Student: The target is phosphodiesterase I from Pseudomonadota, possibly a single domain of it, and the binder is a nanobody. What surface does it cover?

Target sequence: MPRLRRKLGGPPIKRAAPREMQRLDLQLPKTDPALSVEFYVQAHLAEDSAPVHYVENSLVNSLFGLLCWPAIFAPLPGAFFHPFQRGPVDLLSEDFHDRRADLFQACLAELDDGRYRQTIRERYAAKWGLQSPFVFWSVLSEELLEQALDCLPAEHLKHWFNRLLLDIKANRAGMPDLIQFWPQQKTYRMIEVKGPGDRLQDNQLRWLEFCHEHQMPIAVCYVQWAEQDA

Starting nanobody: EVQLVESGGGVVQPGGSLRLSCAASGFPFGVVITAWYRQAAGIERELIASIDNLGSTSYVDSVKGRFTISRDNSENTMYLQMNSLRAEDTGLYYCARILVSDDEPDYWGQGTLVTVSS

Predicted complex (target, then binder):
Amino acid sequence: MPRLRRKLGGPPIKRAAPREMQRLDLQLPKTDPALSVEFYVQAHLAEDSAPVHYVENSLVNSLFGLLCWPAIFAPLPGAFFHPFQRGPVDLLSEDFHDRRADLFQACLAELDDGRYRQTIRERYAAKWGLQSPFVFWSVLSEELLEQALDCLPAEHLKHWFNRLLLDIKANRAGMPDLIQFWPQQKTYRMIEVKGPGDRLQDNQLRWLEFCHEHQMPIAVCYVQWAEQDA
Amino acid sequence: EVQLVESGGGVVQPGGSLRLSCAASGFPFGVVITAWYRQAAGIERELIASIDNLGSTSYVDSVKGRFTISRDNSENTMYLQMNSLRAEDTGLYYCARILVSDDEPDYWGQGTLVTVSS
């Protein structure tokens, strides 16, 4: 009796990622062709005790934007020409961080003493809906925000935000599609979803390497649609 | 094709209530974020409420406690219950679809007018 394999009849594809990267392999029924592969994985992995959110780049960028709002919107010469700009005109320049280094340092210092949680909550309420180059108001629900503040360690946020400040243009994309929280354990896992035939892109590989360097929990989930029997 | 059609706008006195509806076709609500925007005369559209694919909601402070966003996935319809209406709530109300990858709508309805006046 032959068994289904992913490739020619060799040994099964390894199920576990190397120690520095976890791999998940799922076979899921595709019941509605209009639904994205990320939705199927989100629905499959979510539990009442372990909610899963579909975030892509929005969570990392939004938390950065909220914490660092005073630095990002500092009224430096030449950064703003009119009141309806979404952000400073020098956002993607090489000296953006350097011109605001003291301001960014003050914002990030709140990660060291725990004040960032209240600052982010207050800024979320006070700034909600205002245009920002970083904050995804439609994705960042109150529930997502509170779970993130509860489950994400301050030292991981510090690494994320320092990475963004190294090169905003290069580093604001490539984050995993999904995040799962375990509120009782105050832990999390990021999950990159790959449908059939999809490959990890270079910016996604750089994010995985970054997470490995800092021991941040991350997995890659490969999906195959369930085989149809005749 | 994707379509969003608002209804339920009208004229109401201050302190009154209205319920707006947004009927969607061409996509299921269960995989997107949908939102209400408001546009007063001479002002750009402002995001006032959103609801994600899991039913989690967010509101601008000026409408919290007065407005409630909801949706019925079986009817593919989103609602905005507006209570304790004020003159500053007057404007065009738009339904919008938002993809997770963006913070801007990719589709809009045509709008429904709400006028709060005595």

Tutor: It covers a patch of loops, helices and a short stretch of strand. There the target presents hydrophobic side chains such as Leu35, Phe39 and Trp128, a loop running through Phe136 to Ser141, and acidic residues including Glu56, Glu142 and Glu143. All structures and binding effects here are predicted, not measured. Numbering is sequential along each chain, with no antibody scheme.

Student: With the starting design as parent, does the binder attach better after the swap Thr57His?

Tutor: No, it is predicted to attach about as before. Thr57, in the binder's CDR2 loop, only grazes target Ser141 and Glu142, and histidine finds no lasting partner. The parent stays.

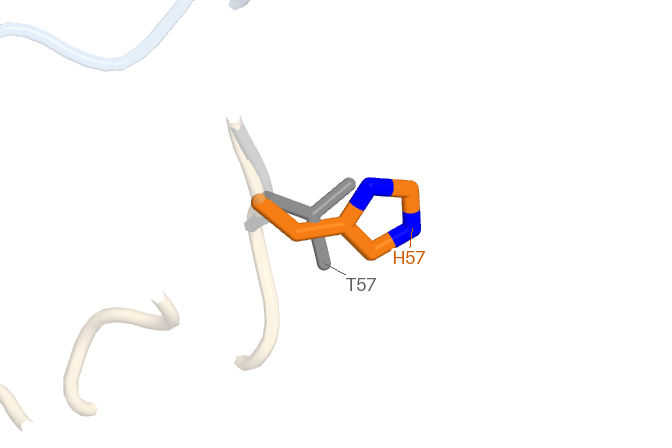
Thr57His, with the old side chain gray and the new one orange; target residues, blue in close-ups, are too distant to be drawn here. These views use one predicted model apiece and draw its polar contacts as dashes; the text follows the consensus of the predictions, so the two can differ.

Student: Does Asp102Thr reduce the binder's affinity?

Tutor: No, it raises predicted affinity greatly, and this mutant becomes the parent. In CDR3, Asp102 brushes target Phe136, while threonine brushes Phe136 and Arg86. Next door, binder Asp103 gains packing against target Ser138 and a hydrogen bond to the Val139 backbone. Removing an adjacent negative charge may help Asp103 settle onto that loop.

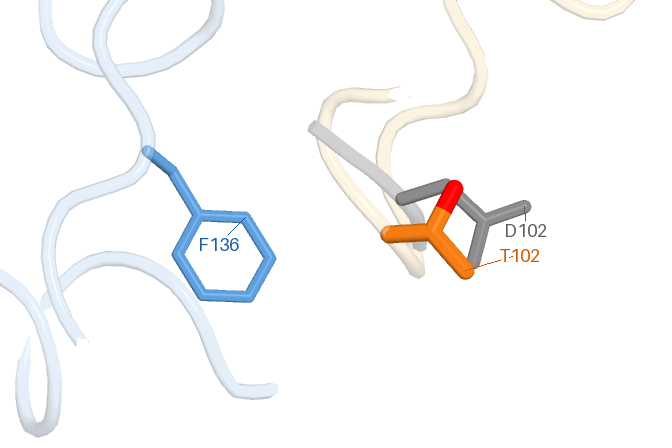
Asp102Thr beside target Phe136.

Student: Is the Gly30Arg mutant worse at binding than the parent?

Tutor: No, it is predicted to be better, so Arg30 is kept. Glycine at this CDR1 position has no stable contact, whereas the long, positive arginine reaches target Asp32 to form a salt bridge. Binder Pro28 also gains contact with target Leu35, and binder Thr57 forms a backbone-to-backbone hydrogen bond with target Glu142.

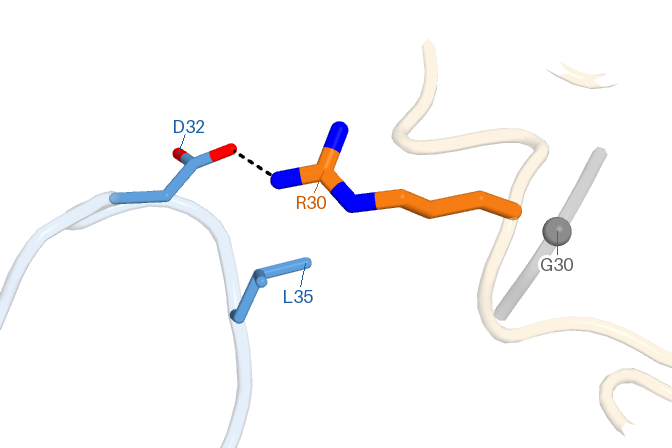
Gly30Arg with target Asp32 and Leu35.

Student: Would the binder bind better or worse after Val32Gln and Ile33Leu together?

Tutor: Better, by prediction, and both CDR1 swaps carry forward. Position 32 makes no sustained contact either way, and Leu33 rests on target Ser138 and Val139 as isoleucine does. Target Trp137 gains packing from binder Leu47 and loses it from Asp103. These contacts don't clearly explain the gain, and neither swap can take sole credit.

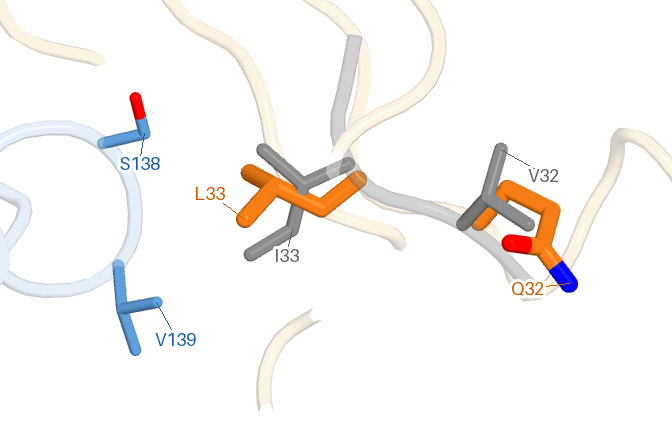
Val32Gln and Ile33Leu with target Ser138 and Val139.

Student: After Val31Ile and Ser58Ile, does it attach better?

Tutor: No, it is predicted to attach far less well, and the parent stays. In CDR2, Ile58 keeps serine's contact with target Trp128 and also presses on Ser138 through Ser141. In CDR1, Ile31 keeps target Leu35 but loses Phe39. Binder Pro28, Leu33 and Leu54 lose target Leu35, Val139 and His53, respectively. Extra bulk may shift the binder out of position, though the swaps aren't separated.

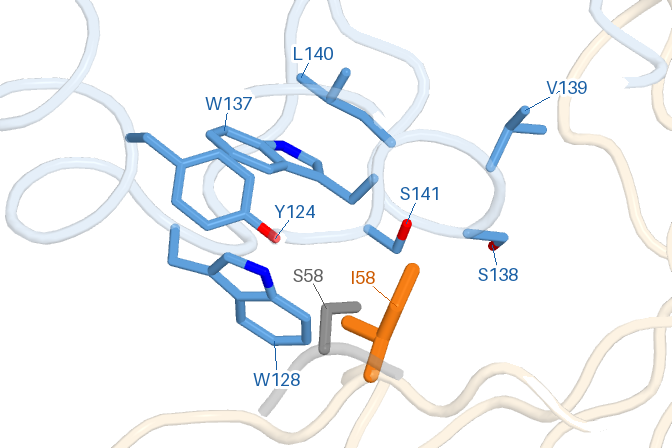
Ser58Ile amid target Tyr124, Trp128 and Trp137 through Ser141.

Student: Does Ser101Glu reduce affinity?

Tutor: No, computed affinity is about the same, and the swap isn't kept. Ser101 in CDR3 lightly touches target Glu56 and Phe136. Glutamate lies against Glu56, bringing like charges together, so added packing and repulsion may cancel.

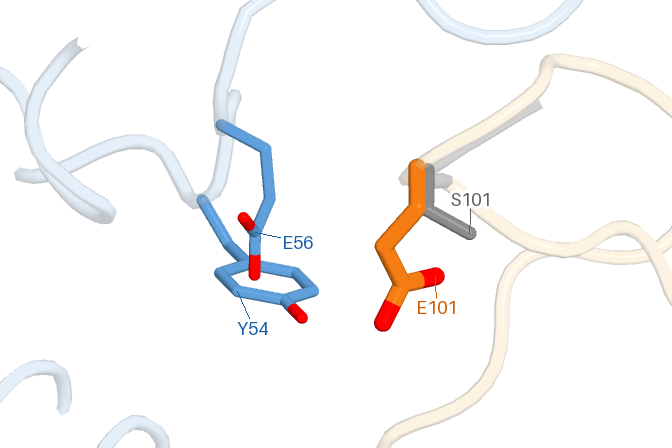
Ser101Glu with target Tyr54 and Glu56.

Student: Is the mutant with Leu33Ser and Thr57Ala worse than the parent?

Tutor: Yes, far worse in the predictions, so it is dropped. Small, polar Ser33 gives up leucine's packing on target Ser138 and Val139, and Ala57 lacks the backbone bond to target Glu142. Binder Ser50 loses its hydrogen bond to the Ser138 backbone, and binder Leu47 loses target Trp137. A gap left at 33 is a plausible cause, but this pair alone can't establish it.

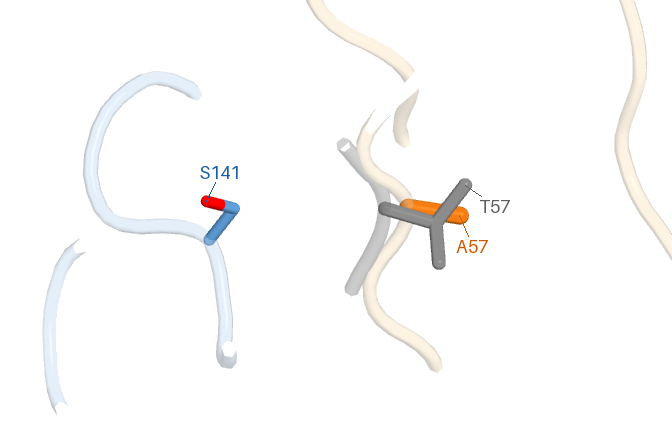
Thr57Ala beside target Ser141.

Student: Would binding be better or worse after Val100Ile?

Tutor: Neither, it is expected to be similar, and valine stays. This CDR3 valine nestles against target Tyr54, Val55, Glu56 and Val139. Isoleucine keeps all but Val55, while binder Leu47 loses target Trp137. A similar branched hydrophobic side chain seems to do much the same job.

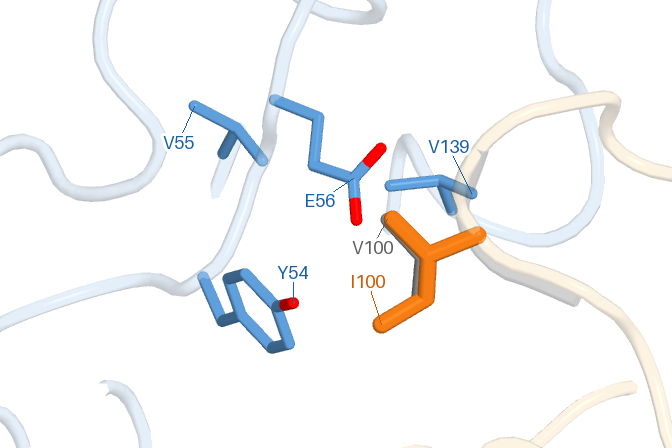
Val100Ile with target Tyr54, Val55, Glu56 and Val139.

Student: Does the binder attach better after Thr57Lys?

Tutor: No, modelled binding is about as before, so the parent stands. Both residues hydrogen-bond to target Glu142 backbone to backbone, which needs no particular side chain. Lysine adds no salt bridge despite that nearby acid.

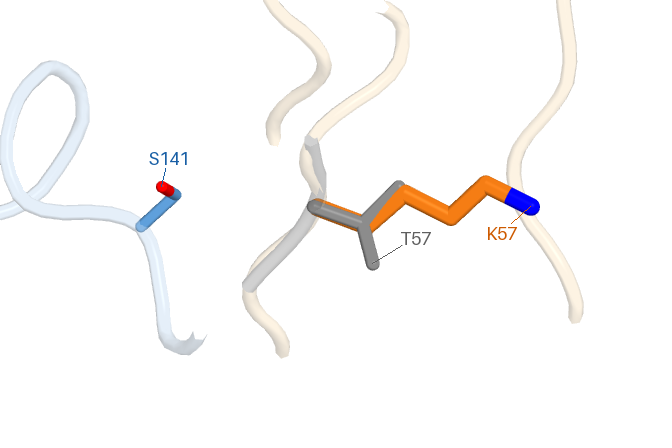
Thr57Lys beside target Ser141.

Student: Does Tyr59Trp reduce affinity?

Tutor: No, it leaves predicted affinity roughly as is, and tyrosine stays. Either ring at this CDR2 position only skims target Trp128 and Glu142. Binder Ser58 gains a hydrogen bond to the target's Trp137 backbone, without evident benefit.

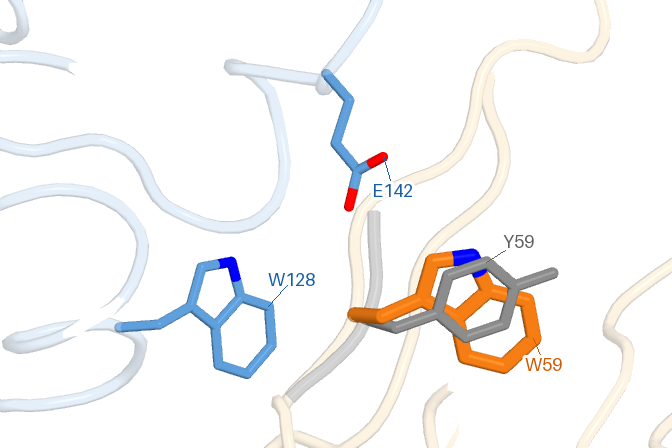
Tyr59Trp with target Trp128 and Glu142.

Student: Is the Ser56Lys mutant worse than the parent?

Tutor: Yes, it is predicted to be far worse and isn't kept. Ser56 in CDR2 hydrogen-bonds to target Glu143. Lysine instead lies along that glutamate and forms a salt bridge, while binder Pro28 loses target Ala34. The contacts don't account for so large a drop. Perhaps a long side chain fits poorly where serine makes a short, close bond.

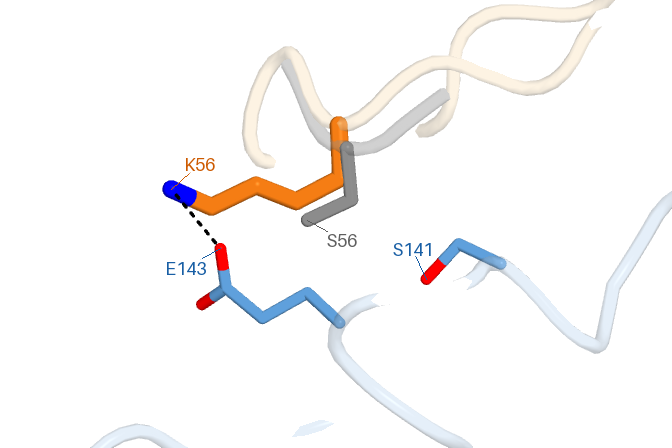
Ser56Lys with target Ser141 and Glu143.

Student: Would it bind better or worse after Ser50Thr and Asp103Pro?

Tutor: Far worse, the predictions say, so neither is kept. Asp103 in CDR3 hydrogen-bonds to the target backbone at Trp137, Ser138 and Val139, and to the Ser138 side chain. Proline has no carboxylate and simply rests on target Arg86 and Phe136. In CDR2, Thr50 touches target Trp128 and Ser138 but lacks serine's bond to the Ser138 backbone. Other contacts shift too, with binder Asn53 losing its bond to target Gln42. Losing the aspartate's network is a likely cause, though Ser50Thr may contribute.

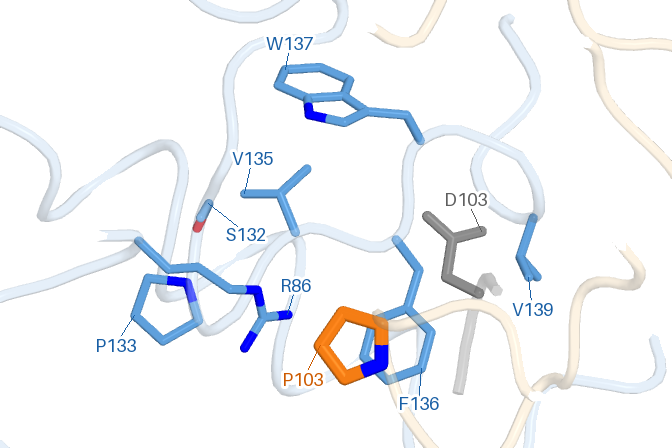
Asp103Pro with target residues including Arg86, Phe136, Trp137 and Val139.

Student: With Val31Trp and Tyr59Val, does it attach better?

Tutor: No, it is computed to attach about as before, and the parent stays. Trp31 keeps valine's contacts with target Leu35 and Phe39 and reaches Ala43. Val59, like tyrosine, sits at the fringe of target Trp128 and Glu142. Position 31 apparently has room for a large ring, at least in this pairing.

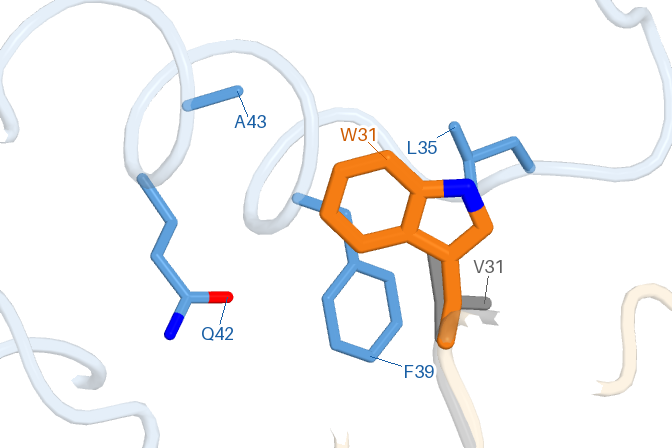
Val31Trp with target Leu35, Phe39, Gln42 and Ala43.

Student: Does Asn53Tyr reduce affinity?

Tutor: Yes, it reduces predicted affinity, so asparagine stays. The swap trades this CDR2 residue's hydrogen bond to target Gln42 for packing on Phe39, Gln42 and Tyr54. Binder Leu54 loses target His53, and packing on target Trp137 passes from binder Leu47 to Asp103. The ring's added surface seems not to repay the lost bond and disturbed neighbors.

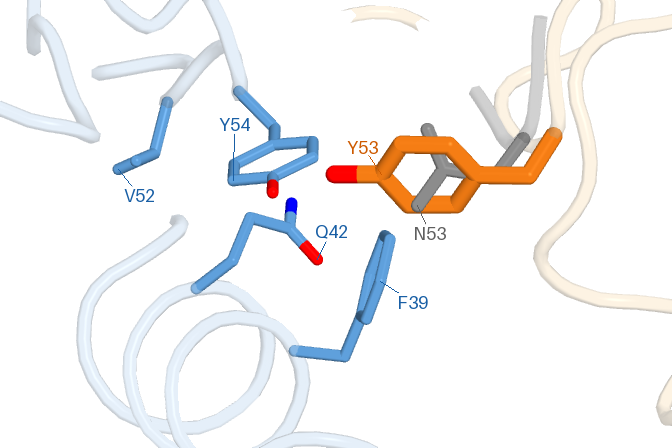
Asn53Tyr with target Phe39, Gln42, Val52 and Tyr54.

Student: Is the mutant with Ser56Thr and Tyr59Glu worse than the parent?

Tutor: Yes, far worse as modelled, and it is set aside. Thr56 keeps the hydrogen bond to target Glu143, while Glu59 still grazes target Trp128 but no longer Glu142. Binder Thr57 loses its backbone bond to Glu142, and binder Pro28 and Leu54 lose target Leu35 and His53. Position 59 tolerates tryptophan and valine, so repulsion between Glu59 and Glu142 is plausible. So is crowding by threonine's extra methyl at 56.

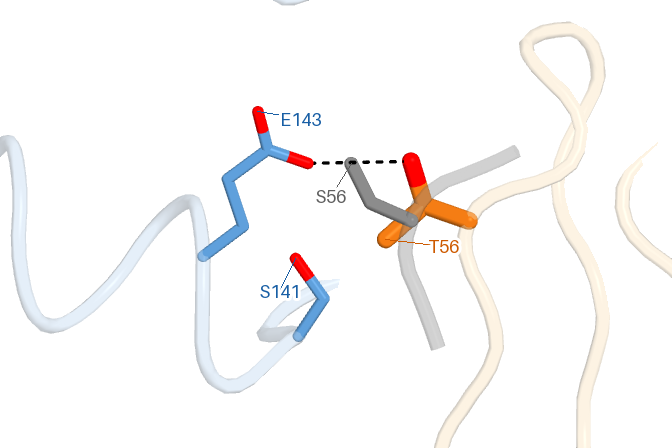
Ser56Thr with target Ser141 and Glu143.

Student: Would binding be better or worse after Thr57Ala alone?

Tutor: Neither, it is predicted to be similar, and the parent stays. Alanine keeps the backbone bond to target Glu142, although binder Leu47 loses target Trp137. That points to Leu33Ser as the main source of the loss when those swaps are paired.

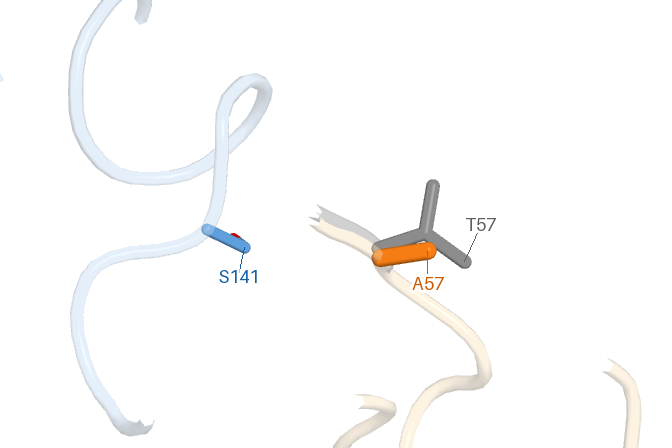
Thr57Ala with target Ser141.

Student: Which design comes out best overall?

Tutor: The one carrying Gly30Arg, Val32Gln, Ile33Leu and Asp102Thr. It is predicted to bind far better than the start, and its interface is modelled with confidence.

Final nanobody: EVQLVESGGGVVQPGGSLRLSCAASGFPFRVQLTAWYRQAAGIERELIASIDNLGSTSYVDSVKGRFTISRDNSENTMYLQMNSLRAEDTGLYYCARILVSTDEPDYWGQGTLVTVSS

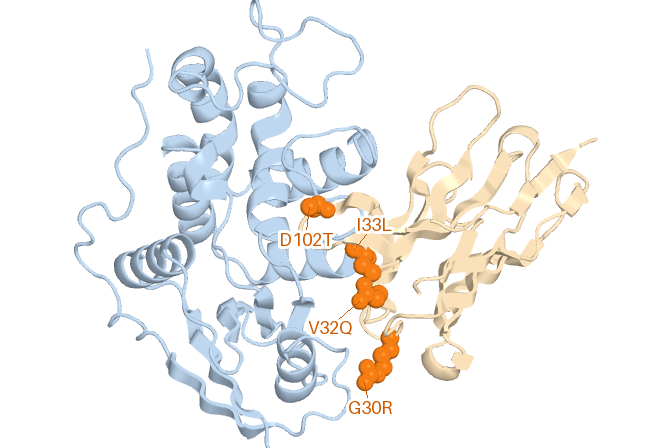
The whole final complex, with the target pale blue, the binder pale orange and side chains that differ from the start as orange spheres.

Student: What does this target want from a binder?

Tutor: The predictions favor a close fit to the target loop from Phe136 to Val139. The binder supplies Asp103 and Ser50 to hydrogen-bond its backbone, hydrophobic Leu33, Leu47, Ile98 and Val100 to pack around it, and threonine rather than aspartate at 102.

Around that core, they favor arginine at 30 within reach of target Asp32, a hydrophobic residue at 31 touching both target Leu35 and Phe39, and compact hydrogen bonders, Asn53 and Ser56, for target Gln42 and Glu143. Binder position 57 works through its backbone and accepts varied side chains.

They disfavor serine at 33, tyrosine at 53 and lysine at 56. Proline at 103, isoleucine at 58 and glutamate at 59 are also suspect, though each appears only alongside another swap.